Designing a minibinder against an HMA domain

How does a helix hold on to a surface where oily side chains lie among charged ones? That is the problem posed by this site on an HMA domain-containing protein from a Flavobacteriales bacterium. Its strands mix isoleucine and leucine with glutamate, lysine and arginine, and a lysine-rich loop runs alongside. Covering nonpolar surface generally helps binding, while stripping water from a charge has a cost.

Target sequence: MKSILITLLAVFTFSLAQAQEKSDKKISESTFHVDGVCKMCKKRIEDAALRISGVKLAEWNKSTKELRVIYKNTKTTEEEIQKAVSNRGHSTEKHEADTSAYKQLPNCCKYKDGVDTH

Starting binder, 73 residues: SERLRRRILRRMLRIVNELQRIVKRIMEILAVMISREGSRRDREELKAIREMFFKILIELYYIEVQIEEELAQ

This is the structural model for those sequences.
Amino acid sequence: MKSILITLLAVFTFSLAQAQEKSDKKISESTFHVDGVCKMCKKRIEDAALRISGVKLAEWNKSTKELRVIYKNTKTTEEEIQKAVSNRGHSTEKHEADTSAYKQLPNCCKYKDGVDTH
Amino acid sequence: SERLRRRILRRMLRIVNELQRIVKRIMEILAVMISREGSRRDREELKAIREMFFKILIELYYIEVQIEEELAQ
């Protein structure tokens, strides 16, 4: 089963590689640090990013504390996405969390106070 | 005709959007498989497969934008 999945994936990716020669500068991928500790943080962070018009995907990794986004760069910027996330109480690389939003986070999400996550 | 061209483009856009949803679902299934896999080697293989689907998803968004531009003409 594992070998069959790998074989099918290899054939599929080869076909797509033939179509990928042309760069499209209207879609951007960015990865940046976002503070957080738990599954509730993950949902809040991702929802904050996805609310921004033009954001197509947002995936925050609890272990690495990185948010990966795909977005239409004619509609938004990484800066706007980082700001939106920080306004929900989660500091990003360039924007400190809004103090009021941070204080309103559930206790299990209070990452500045040394909460241990599993 | 222009009407036919636009109808074909709208159908293509719908198909691309369906493919995006399928790839996202595959990535979620892989995330669950990764979280349950005890073998480090197998876990890393699943992660590599998941990253391949992530790259496919980026390409599907590129195609979506191209179709939207054609419809705007």

All structures and binding changes here are computed, and none is measured. The binder starts out meeting the target mainly through its second helix. Each mutant is made from the running best and compared with it. Mutations always refer to the binder, and target residues are marked as such, since some names occur in both chains.

1. What is the predicted effect of E59L on binding? Neutral. The binder's E59, in helix 2, rests against target Q20, and leucine does the same. The charge seems to add little to this contact, and so does a nonpolar replacement. The starting design remains the running best.

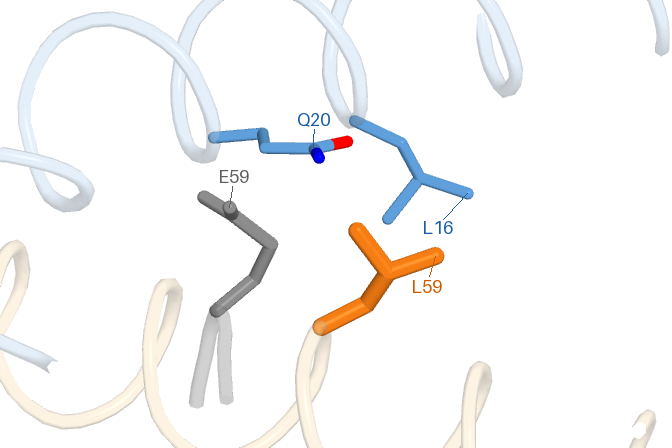
E59L with target L16 and Q20, the old side chain in gray, the new one in orange and target residues in blue. Each close-up shows one of several predicted models, with close polar atoms joined by dashes; only those that persist from model to model count as bonds in the text.

2. Does the Q20I mutant show higher predicted affinity than the running best? Yes, it is enhanced. Position 20 lies in the binder's helix 1 and has no lasting contact with the target as either glutamine or isoleucine, so the contacts do not explain the gain. An effect on the binder's own packing is one possibility. Q20I is carried forward.

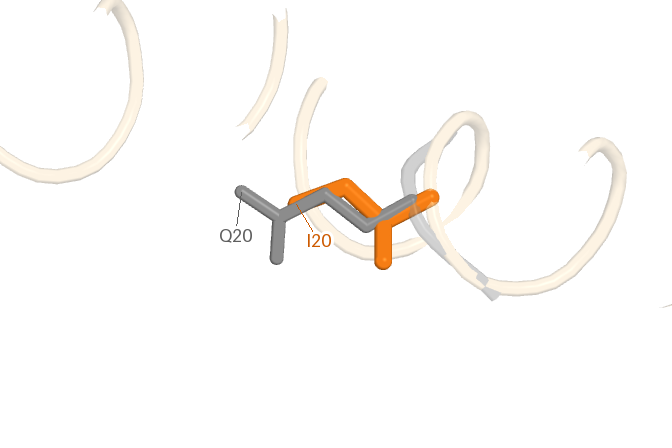
Q20I, with no target residue near enough to be drawn.

3. Is it true that Y61I would impair recognition of the target? True, predicted recognition is severely impaired. Y61, in helix 2, lies against target I27, K56 and I70 and forms a hydrogen bond to the backbone of target K56. Isoleucine touches target K56, L57 and I70 but loses I27 and the hydrogen bond. The binder also shifts, and its F54 leaves target E29 and I70. Tyrosine probably suits this spot because it combines a broad ring with a polar tip. Y61 stays.

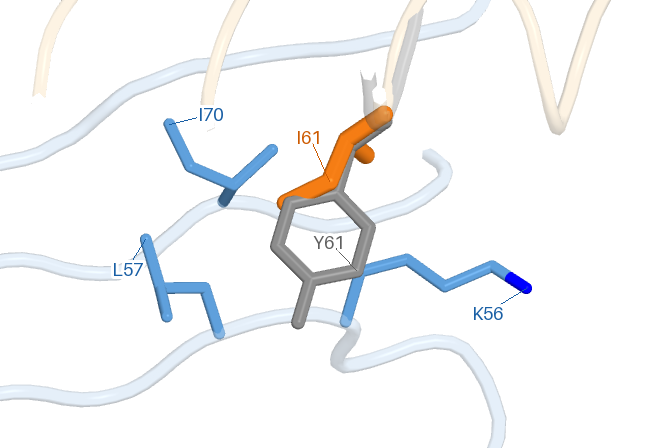
Y61I with target K56, L57 and I70, the old binder laid onto the new pose.

4. Is K24Y an upgrade over the running best? No, it is a predicted downgrade. In the running best, K24 of helix 1 only grazes target K56 and L57. Tyrosine settles against target L57, as does the binder's F54. Added packing would ordinarily look helpful, so the contacts leave this loss unexplained. K24 is kept.

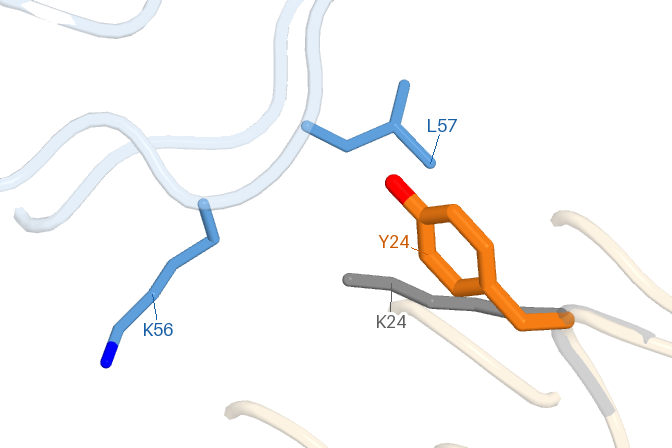
K24Y with target K56 and L57, the old binder overlaid on the new pose.

5. If we introduce F54W, should we expect the binder to improve? No, expect no meaningful change. F54, in helix 2, covers target E29, R68 and I70. Tryptophan keeps these, reaches target L57 and E59, and adds a hydrogen bond to target E29. Meanwhile the binder's L57 loses its contact with target I70. There is evidently room for a larger ring, but its gains may be offset next door. F54 remains.

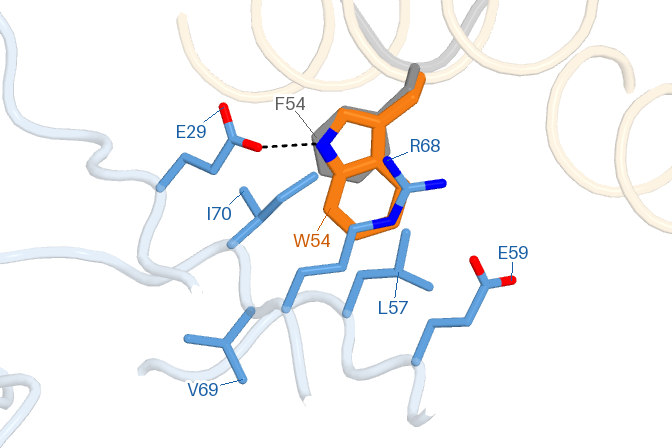
F54W among target E29, L57, E59, R68, V69 and I70.

6. What does E69W do to predicted binding? Its effect is negative. Near the end of helix 2, E69 lies along target K26 and forms a salt bridge with it. Tryptophan has no charge to offer and only brushes that lysine, and the hydrogen bond from the binder's Y61 to target K56 also disappears. The loop lysine appears to prefer an acidic partner to a large ring. The mutation is dropped.

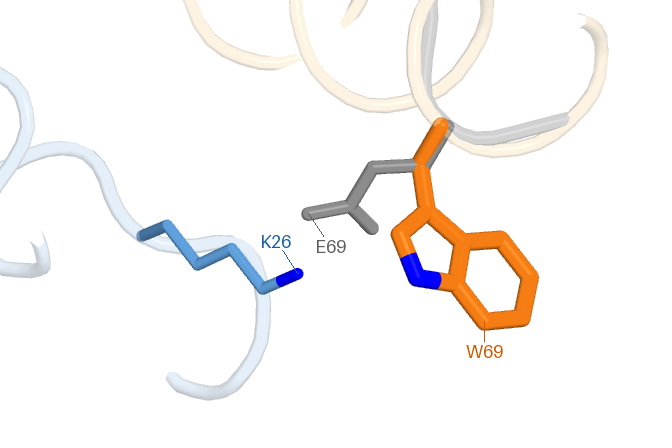
E69W beside target K26, with the old binder superimposed on the new pose.

7. Does L57A enhance predicted affinity over the running best? No, affinity is diminished. The binder's L57, in helix 2, meets target I70 in a nonpolar contact, whereas alanine makes no lasting contact at all. The pose moves, and new contacts arise, including a hydrogen bond from the binder's K24 to the backbone of target K56. They do not make up the loss, which suggests that leucine's bulk helps seat the helix. Leucine is retained.

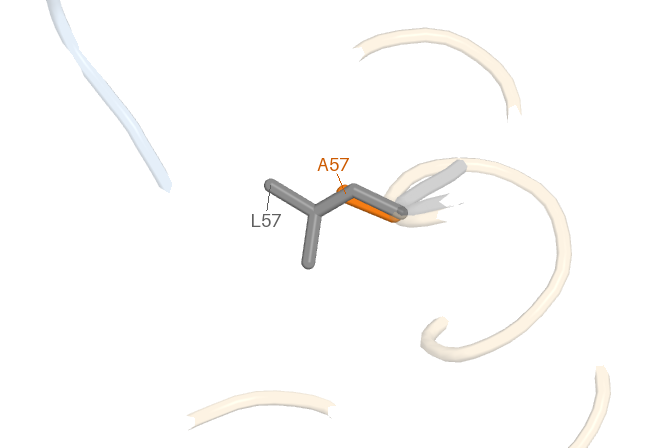
L57A, with the old binder laid onto the new pose and no target residue close enough to show.

8. R50K would impair recognition of the target: true or not? True, the prediction is for weaker recognition. R50, in helix 2, forms a salt bridge with target E59 while sitting near the like charge of target R68. Lysine has both of these relationships, although the pose shifts and the binder's K24 gains a hydrogen bond to the backbone of target K56. The pairings alone do not account for the decline. Arginine's longer reach and broader charged group may fit better, and R50 stays.

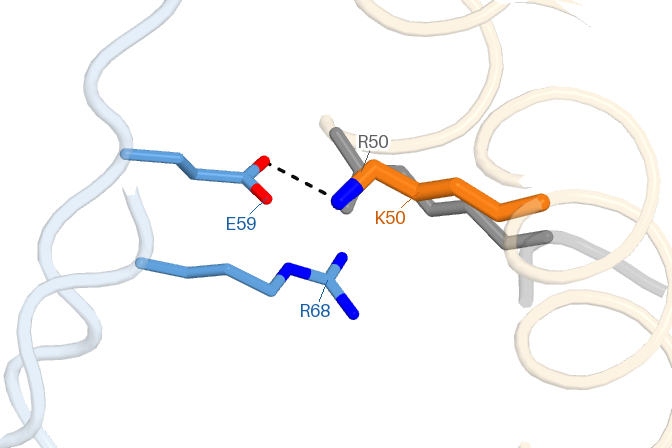
R50K with target E59 and R68.

9. Does L57P count as an upgrade for binding? No, it is predicted to be a large downgrade. Proline gives up leucine's contact with target I70 and touches target L57 instead, as do the binder's K24 and F54. Proline also lacks the backbone NH that a helix uses for hydrogen bonding. Strain in the main binding helix may therefore add to the loss of a bulky side chain. The running best is unchanged.

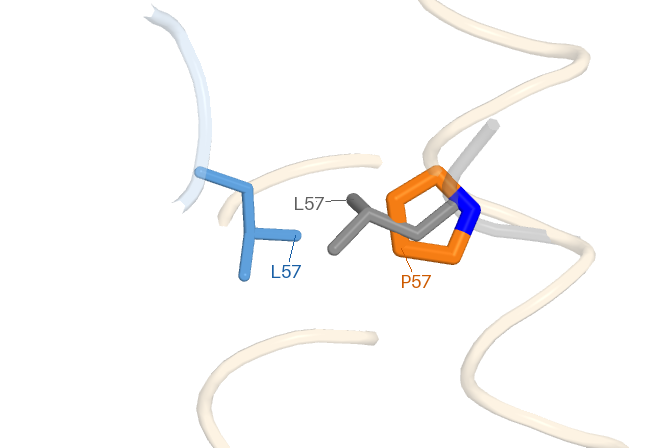
L57P next to target L57, the old binder overlaid on the new pose.

10. Should we expect an improvement from E69D? No, expect about the same binding. The shorter aspartate no longer lies along target K26 as glutamate does, but it preserves the salt bridge. Taken with E69W, this suggests that the negative charge matters more here than side-chain length. E69 is left in place.

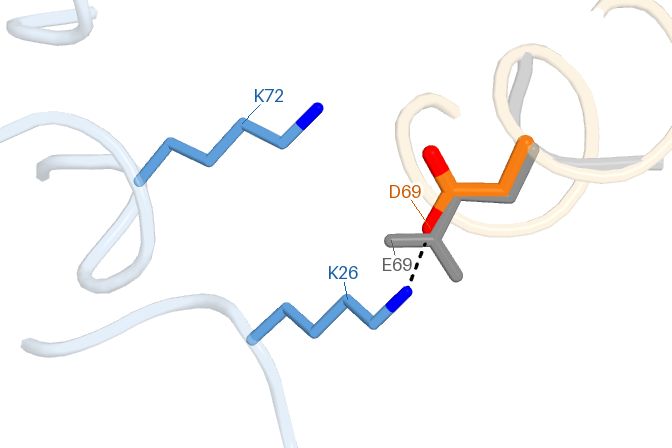
E69D with target K26 and K72, the old binder superimposed on the new pose.

11. What is the prediction for the effect of Y62E on binding? Positive. In the running best, Y62 of helix 2 leans on target K25. Glutamate fits against target K25, K26 and I27 and forms hydrogen bonds to the backbone of K26 and I27. A carboxylate is a good acceptor for exposed backbone NH groups, and the neighboring lysines should favor its charge, which together may explain the gain. Y62E joins Q20I in the running best.

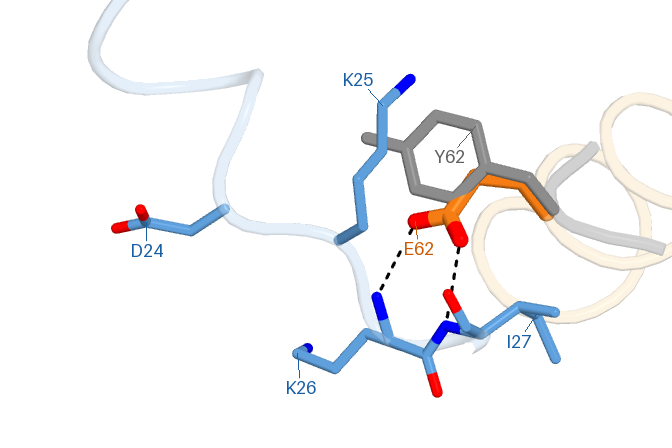
Y62E with target D24, K25, K26 and I27.

12. Does the V23T mutant have greater predicted affinity than the running best? No, the two are comparable. Neither valine nor threonine at this helix 1 position stays in contact with the target. They are similar in size and branching, and the added hydroxyl seems to matter little. V23 remains.

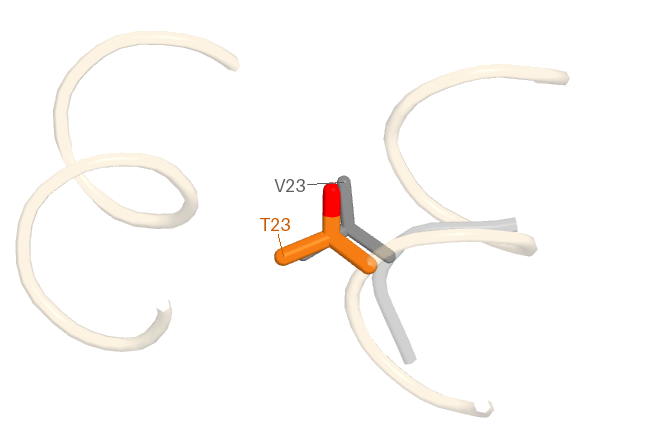
V23T, with no target residue within drawing range.

13. Would it be true to say that E59Q impairs recognition? Not true; predicted recognition holds steady. In the running best, the binder's E59 forms a salt bridge with target K25. Glutamine gives that up and rests on target L16 and Q20. As with E59L, removing the charge costs little, so this position appears tolerant. The mutation is not carried forward.

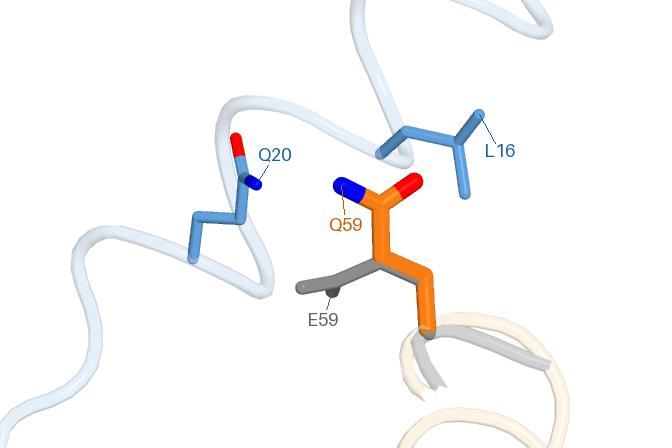
E59Q with target L16 and Q20, the old binder laid onto the new pose.

14. Is M27R an upgrade in predicted binding? No, it is a sideways move. M27, in helix 1, has no persistent target contact. Arginine reaches target E59 to form a salt bridge but also approaches the positive target R68, while the binder's R50 is no longer close to R68. The attraction and repulsion may roughly cancel. M27 is kept.

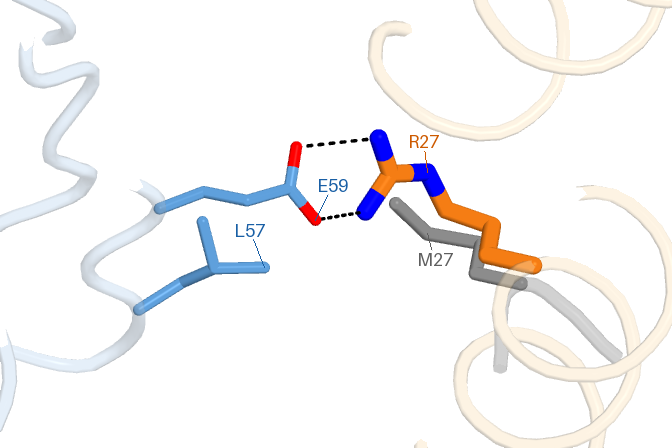
M27R with target L57 and E59.

15. With L57K, should we expect a better binder? No, expect a steep decline. Lysine touches target L57 in place of leucine's partner, target I70. The binder's Y61 loses its hydrogen bond to target K56, and its E64 loses a salt bridge to the same residue. A new salt bridge from the binder's K55 to target E29 does not compensate. A charge in this nonpolar spot probably unsettles the surrounding interface. L57 stays.

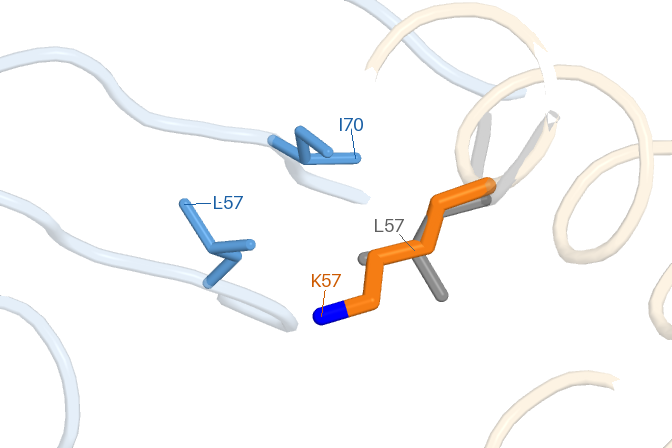
L57K with target L57 and I70.

16. How does L57I affect predicted binding? The effect is neutral. Where leucine rests on target I70, isoleucine only skims target L57 and I70, and the binder's F54 loses contact with target E29. Since the looser contact is tolerated while alanine, proline and lysine are not, a bulky aliphatic side chain seems to matter more than the exact fit to I70. The running best keeps leucine.

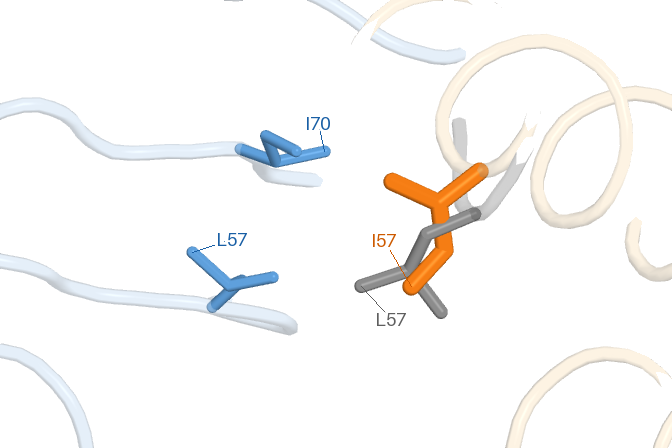
L57I with target L57 and I70.

The best design overall carries Q20I and Y62E. It is predicted to bind far better than the starting design, and its interface is modelled with confidence.

Final binder: SERLRRRILRRMLRIVNELIRIVKRIMEILAVMISREGSRRDREELKAIREMFFKILIELYEIEVQIEEELAQ

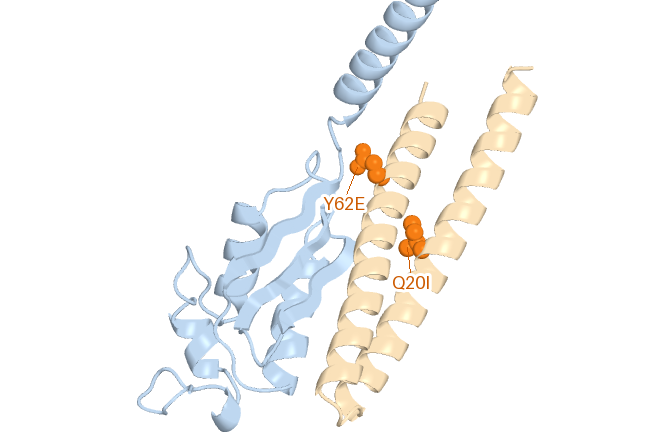
The final complex, with the target in pale blue, the binder in pale orange and the side chains that differ from the start as orange spheres.

For this target, the predictions favor a helix that lays large side chains over target I27 and I70. On the binder, that means an aromatic ring at 54, leucine or isoleucine at 57, and tyrosine at 61, which also bonds to the backbone of target K56. The binder's I58 and V65 complete this packing, though neither is varied here.

Around that center, the predictions favor glutamate at binder position 62 for the backbone of target K26 and I27, either acid at 69 for target K26, and arginine over lysine at 50 for target E59. The binder's E51, E64 and E68, also untested, pair with target R68, K56 and K72 respectively. Isoleucine at binder position 20 helps without an evident contact, while 23, 27 and 59 tolerate the changes tried. The largest predicted losses come from proline or lysine at 57 and isoleucine at 61. Alanine at 57, tyrosine at 24 and tryptophan at 69 are also best avoided.